The starting design is a nanobody that sits against a bacterial putative zinc ribbon domain-containing protein.

Target: MKEYKKCQSCAMPLKKTEARGTEKNLSKSAMYCKHCYQEGEFTQKDMSVEEMKQFVKATCIEMGLPKFLAGMYVKNLHKLERWK

Starting design: QVQLQESGGGLVQPGGSLRLSCAASGFTIDDYLMYWVRQAPGEGREWVSVINWDGDIIYYADSVKGRFTIARDNVKNTLYLLMDSLKSDDTAVYYCAAFVLQLFDGSAQQHWGQGTQVTVSS

A model of the two together, with the target as the first chain:
Amino acid sequence: MKEYKKCQSCAMPLKKTEARGTEKNLSKSAMYCKHCYQEGEFTQKDMSVEEMKQFVKATCIEMGLPKFLAGMYVKNLHKLERWK
Amino acid sequence: QVQLQESGGGLVQPGGSLRLSCAASGFTIDDYLMYWVRQAPGEGREWVSVINWDGDIIYYADSVKGRFTIARDNVKNTLYLLMDSLKSDDTAVYYCAAFVLQLFDGSAQQHWGQGTQVTVSS
């Protein structure tokens, strides 16, 4: 089973085990962070990739990333496994 | 402890080439967005180039496209900027930076280098 280095929903790093979400059986997800995925389900079930881009971009800006870089950070979010 | 250190700057004639390096210590660059900015005397900062954690190059300034190449080497824990066909307008202090965000706990880390001077003059 492939373990991803970044969340395939929001692109956040997964190096820390505590960042990983959980499958239905509560084991750690190989693909998703716990912000996006808990107990085998996405926390944002009906969200579009464009809505996720806007959310991640806004959060990056709030955390101190300049607006220009926040836009670049989410540019290719649609390539992640959740959104294919 | 945590540091980004640029090197490779200097004086070069127009048309010349330089390779800037940015070595990270105290952390690994694996999950970081890495980028170069530059600042010429009396001017604001200009975004030069941005490379994502997976090696995807996501930005070059129009003024440097075709002349500059950004690259990362996660094994050597180092970011590079390869600069060819240098012009006087490229004269600036070049800074390396790194950014990562964690949504699950709301944390973010950003690191900046000290800068390295590039001077293009005949």

Residues are numbered sequentially along each chain, not by an antibody scheme. The binder's CDR3 lays F99, L101 and L103 across a largely hydrophobic patch that includes target M12, C60, M63 and L65. CDR1, CDR2 and framework W47 cover the target's helical face around F68, L69, M72 and Y73, with target lysines at the rim. All structures and binding outcomes here are predicted by computation rather than measured. Each variant is compared with the parent sequence, the best design up to that point.

## Variant 1

The predicted consequence of D30->E/D56->E is strengthened binding. In CDR1, D30 has no steady contact, whereas E30 forms a salt bridge with target K5. In CDR2, E56 keeps the hydrogen bond to target N76 and adds a salt bridge to K79. Longer acids plausibly reach the lysines better, though neither mutation is tested alone. Both are carried forward.

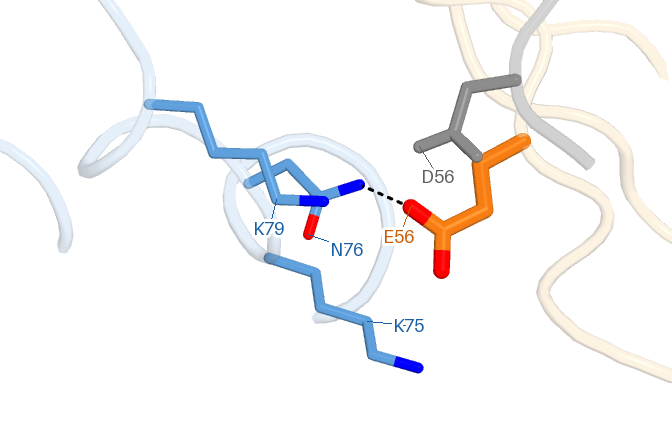
D56->E beside target K75, N76 and K79, with the old side chain gray, the new one orange and target residues blue. These views use one predicted model apiece and draw its polar contacts as dashes; the text follows the consensus of the predictions, so the two can differ.

## Variant 2

Provided F104->Y is present in CDR3, the binder's hold is expected to loosen. The ring leaves target E18, A19 and K34 for H35 and C36, and the pose shifts. The original niche may not accommodate the added hydroxyl. F104 stays.

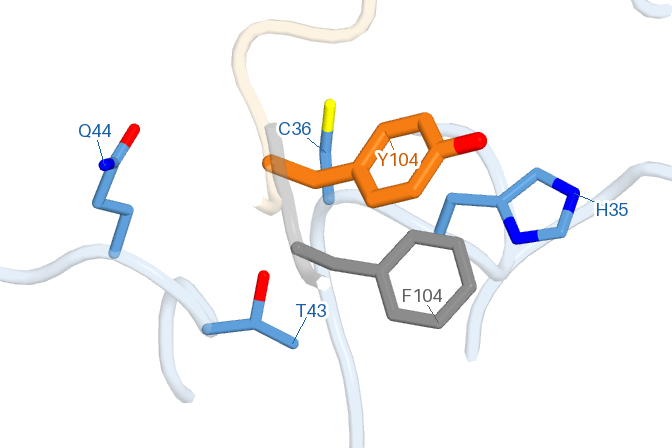
F104->Y near target H35 and C36, with the old binder laid onto the new pose.

## Variant 3

With N52->D in CDR2, the modelled binder may well bind less avidly. N52 hydrogen-bonds to the backbone of target M72 and Y73, while aspartate only grazes N76. The likely reason is that an amide can donate hydrogen bonds to backbone carbonyls and a carboxylate cannot. N52 is retained.

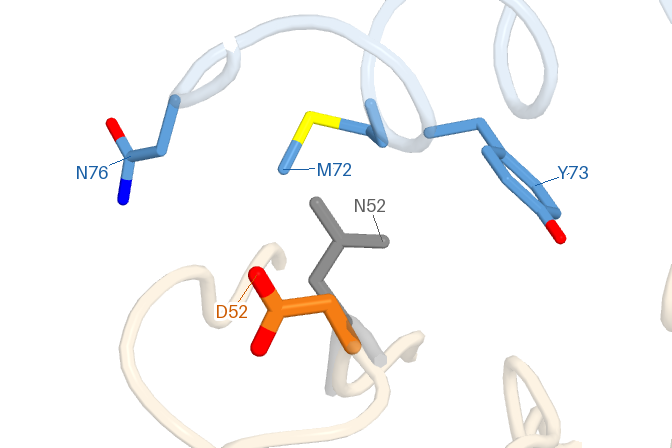
N52->D beside target M72, Y73 and N76.

## Variant 4

The computed consequence of Y59->S in CDR2 is stronger binding. Serine keeps contact with target F68 but gives up M72, while binder I57 settles against target M72 and K75. Removing the bulky ring may let the loop seat better, even though the bridge from E30 to target K5 is lost. S59 joins the parent sequence.

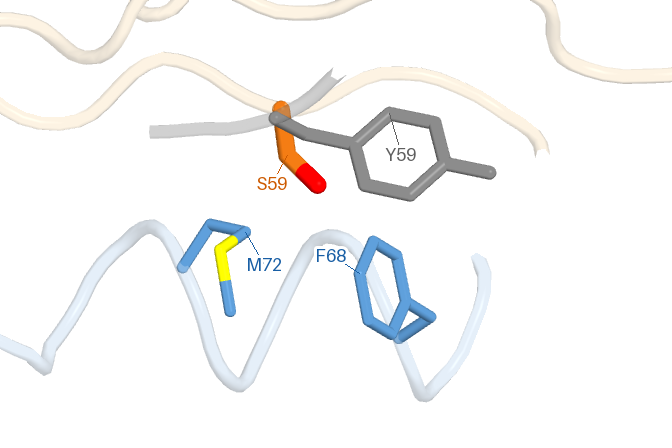
Y59->S beside target F68 and M72.

## Variant 5

Once F104->V is present, the predicted hold loosens sharply. Phenylalanine spans target M12, A19 and K34, but valine meets only H35, and binder N52 loses its backbone hydrogen bonds. Valine is probably too short to fill this site, and it is dropped.

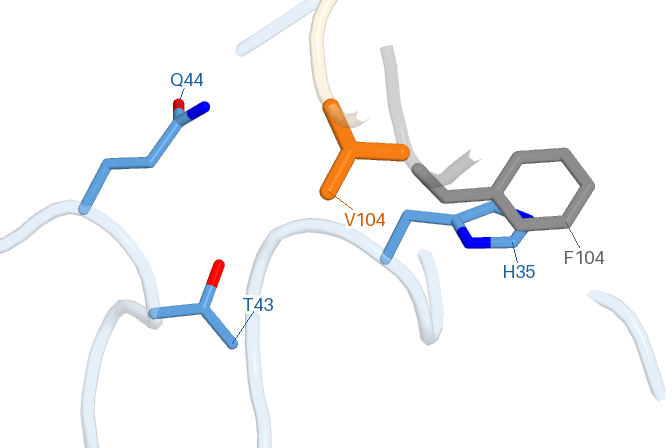
F104->V near target H35, T43 and Q44, with the old binder laid onto the new pose.

## Variant 6

With L103->G in CDR3, the binder is predicted to bind much as before. Leucine rests on target C10, H35, F55 and T59, whereas glycine only skims the surface. Binder L101 and F104 pick up target M12 and C10 respectively, which may compensate. The parent sequence keeps L103.

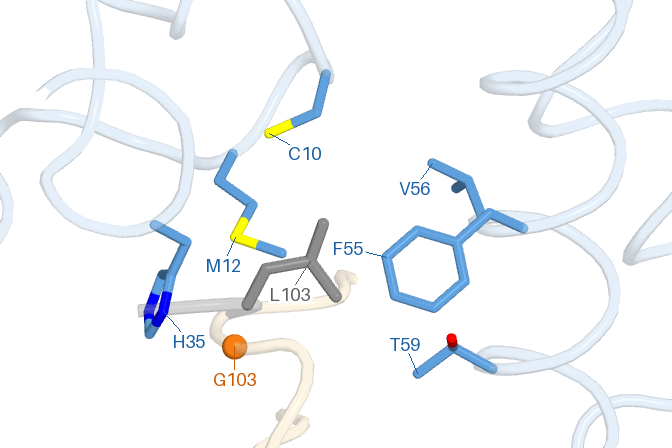
L103->G among target C10, H35, F55 and T59.

## Variant 7

The expected consequence of L33->Y in CDR1 is greatly weakened binding. Tyrosine adds target L69 to leucine's contact with Y73, but the pose shifts and binder N52 loses its backbone bonds. The ring seems too large for this space, so L33 remains.

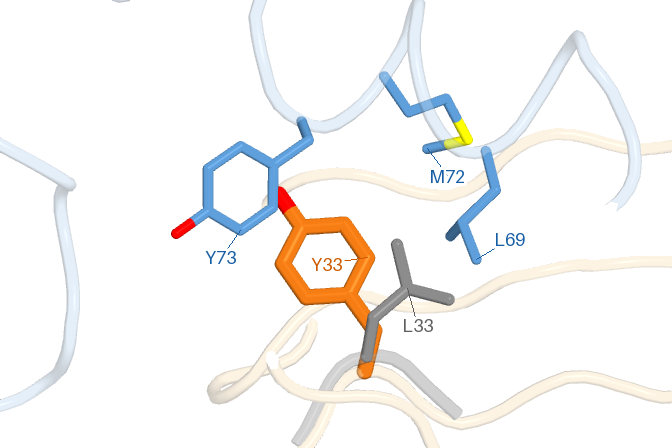
L33->Y near target L69, M72 and Y73, with the old binder laid onto the new pose.

## Variant 8

Provided F99->I is present in CDR3, the modelled hold becomes far looser. Phenylalanine lies against target C60, M63, L65 and Y73, of which isoleucine reaches only L65. A broad ring appears necessary to span this hydrophobic patch. The mutation is set aside.

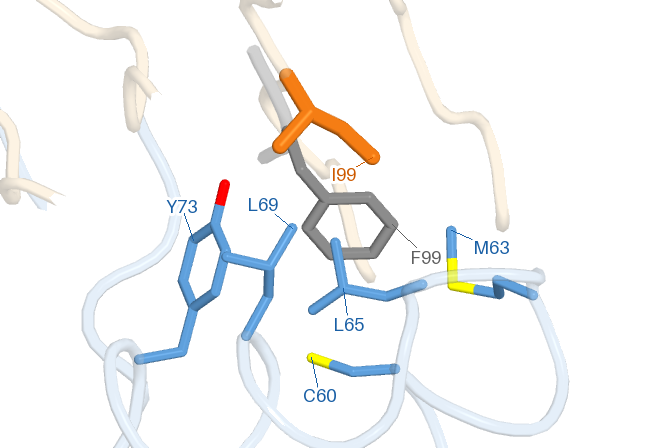
F99->I among target C60, M63, L65 and Y73.

## Variant 9

With W53->I in CDR2, the binder is expected to bind much less avidly. Tryptophan touches target K6, A11, Y73 and L80 and hydrogen-bonds to the Y73 backbone. Isoleucine keeps only the packing against Y73. Losing both the indole's surface and its hydrogen bond probably explains the drop, and W53 stays.

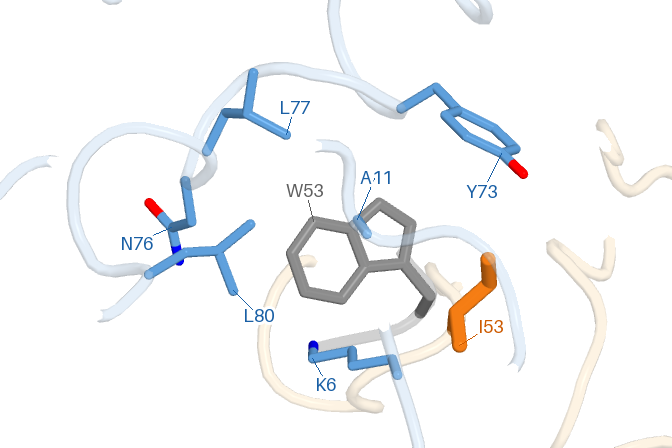
W53->I among target K6, A11, Y73 and L80.

## Variant 10

The predicted consequence of W53->D is weaker binding. Aspartate trades the indole's contacts for a salt bridge with target K6. That charge pair may be why it fares less badly than isoleucine, but the parent sequence is unchanged.

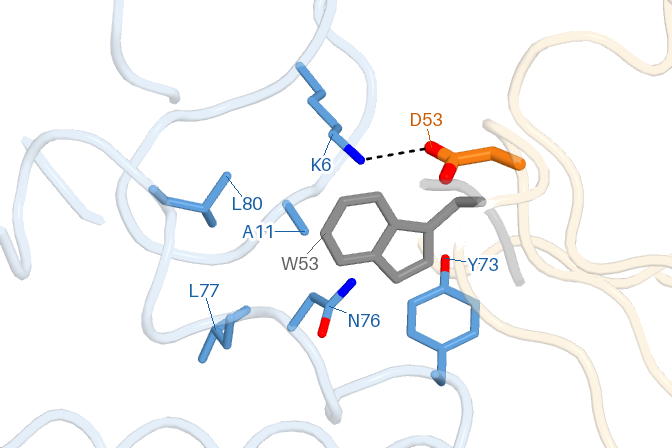
W53->D among target K6, A11, Y73 and L80.

## Variant 11

When S107->L is present in CDR3, the computed hold loosens greatly. Both side chains merely brush target M63, so local contacts do not explain the result. The pose shifts, and binder N52 loses its bond to the backbone of target M72. S107 is kept.

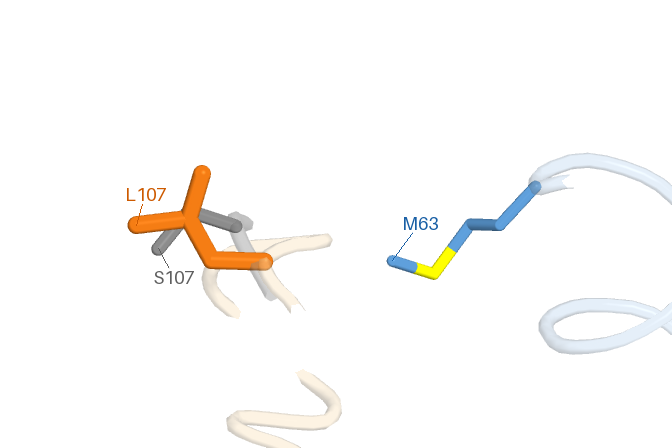
S107->L beside target M63.

## Variant 12

With W53->F/V100->M, the binder may well bind less avidly, according to the prediction. F53 still touches target K6, A11 and Y73 but loses L80 and the backbone hydrogen bond. In CDR3, M100 meets target P13 as valine does. The contacts point toward position 53, though the two effects cannot be separated. Neither mutation is kept.

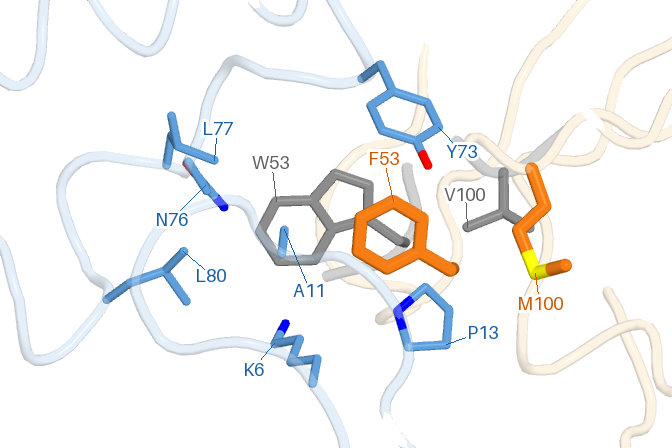
W53->F/V100->M with target K6, A11, P13, Y73 and L80.

## Variant 13

The modelled consequence of Y35->I/L101->Y is weakened binding. In CDR1, Y35 leans on target L65 and L69, while isoleucine scarcely reaches L69. In CDR3, Y101 keeps leucine's contacts and adds target C10, M12 and V56, but binder L103 loses C10 and F104 loses M12. Lost packing at 35 or crowding at 101 could be responsible. Both mutations are discarded.

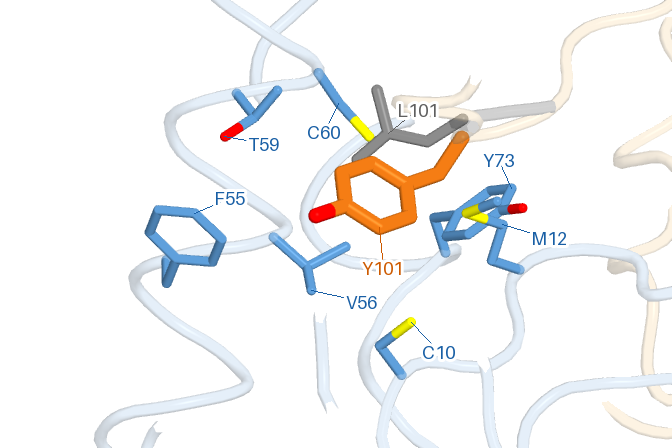
L101->Y among target C10, M12, V56, T59, C60 and Y73.

## Variant 14

Provided I57->T is present in CDR2, the binder's hold is predicted to tighten. Threonine preserves the packing against target M72 and K75 and turns a simple contact with N76 into a hydrogen bond. A branched side chain bearing a hydroxyl seems well matched to this partly polar helix surface. T57 enters the parent sequence.

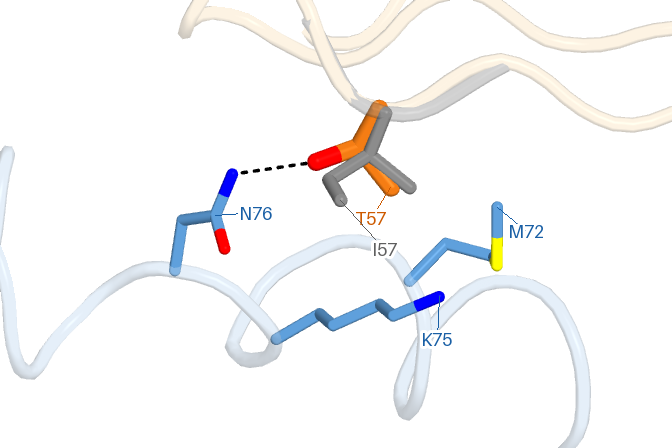
I57->T beside target M72, K75 and N76.

## Variant 15

With N52->M/T57->I, the binder is expected to bind less avidly. M52 lies against target M72 and Y73 without asparagine's backbone bonds, and I57 gives up the hydrogen bond to target N76. Because the reversion undoes a predicted gain, methionine's own share is unclear. N52 and T57 remain.

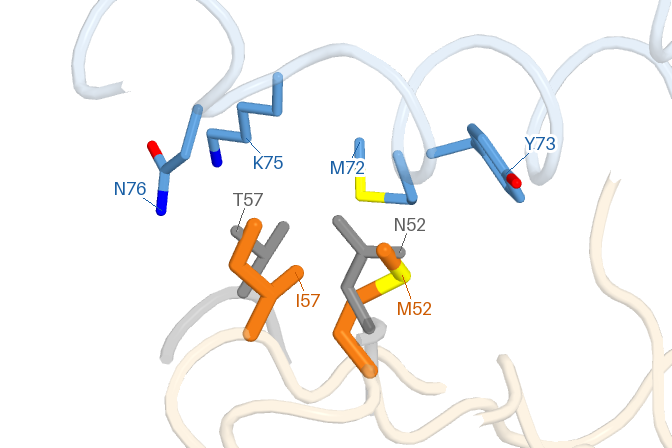
N52->M/T57->I beside target M72, Y73, K75 and N76.

## Variant 16

The computed consequence of F104->I is roughly preserved binding. Isoleucine keeps target M12, A19 and K34, exchanging E18 for C33 and H35. Since valine and tyrosine both leave this niche, nonpolar fit appears to matter more than aromaticity. The parent sequence retains F104.

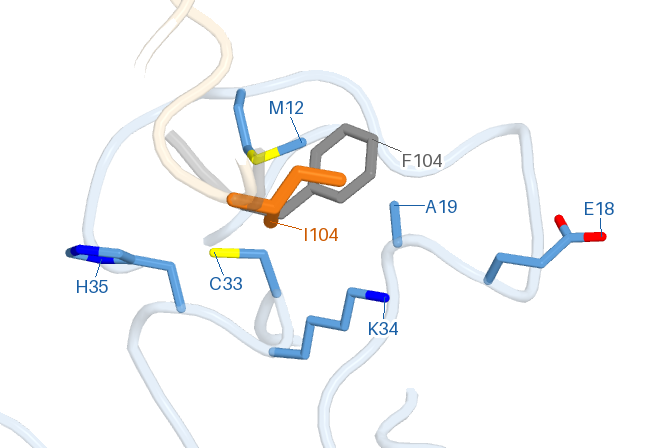
F104->I among target M12, E18, A19, C33, K34 and H35.

## Variant 17

Once F99->P is present, the predicted hold is far looser. Proline keeps target L65 but loses C60, M63 and Y73. As with isoleucine here, the missing aromatic ring is the likely cause, and proline may also constrain the base of CDR3. F99 stays.

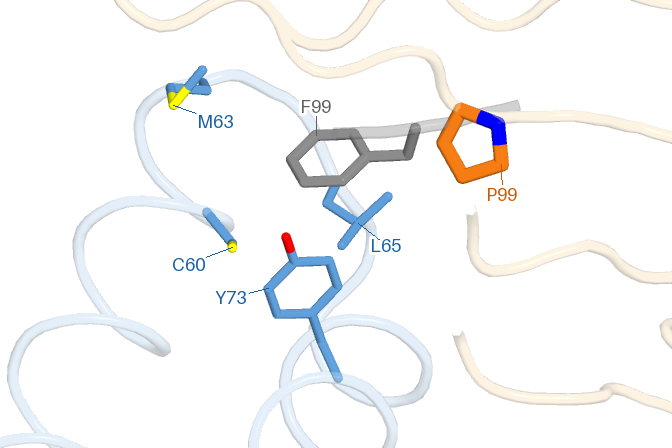
F99->P among target C60, M63, L65 and Y73.

## What the target wants

The best design is variant 14, which carries D30->E/D56->E/I57->T/Y59->S. It is predicted to bind far better than the starting design, with a confidently modelled interface.

Final design: QVQLQESGGGLVQPGGSLRLSCAASGFTIEDYLMYWVRQAPGEGREWVSVINWDGETISYADSVKGRFTIARDNVKNTLYLLMDSLKSDDTAVYYCAAFVLQLFDGSAQQHWGQGTQVTVSS

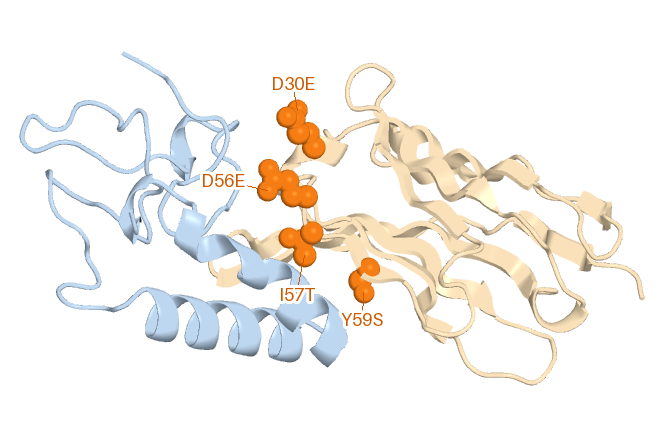
The final complex, with the target pale blue, the binder pale orange and side chains that differ from the start as orange spheres.

The predictions favor two aromatic anchors on the binder: F99 across target C60, M63, L65 and Y73, and W53 between target K6 and L80. They also favor CDR2 hydrogen bonds, from N52 and W53 to the target backbone around Y73 and from T57 to target N76. Position 104 needs a sizeable nonpolar side chain, phenylalanine or isoleucine, while 103 tolerates glycine. Small serine suits 59, and glutamates at 30 and 56 help as a pair, though only the bridge from E56 to target K79 persists in the final model.

The predictions disfavor shrinking either anchor, aspartate at 52, valine or tyrosine at 104, and added bulk such as tyrosine at 33 or leucine at 107. Many of the poorer variants lose N52's backbone bonds even when the mutation lies elsewhere, so those bonds are worth checking in any new model.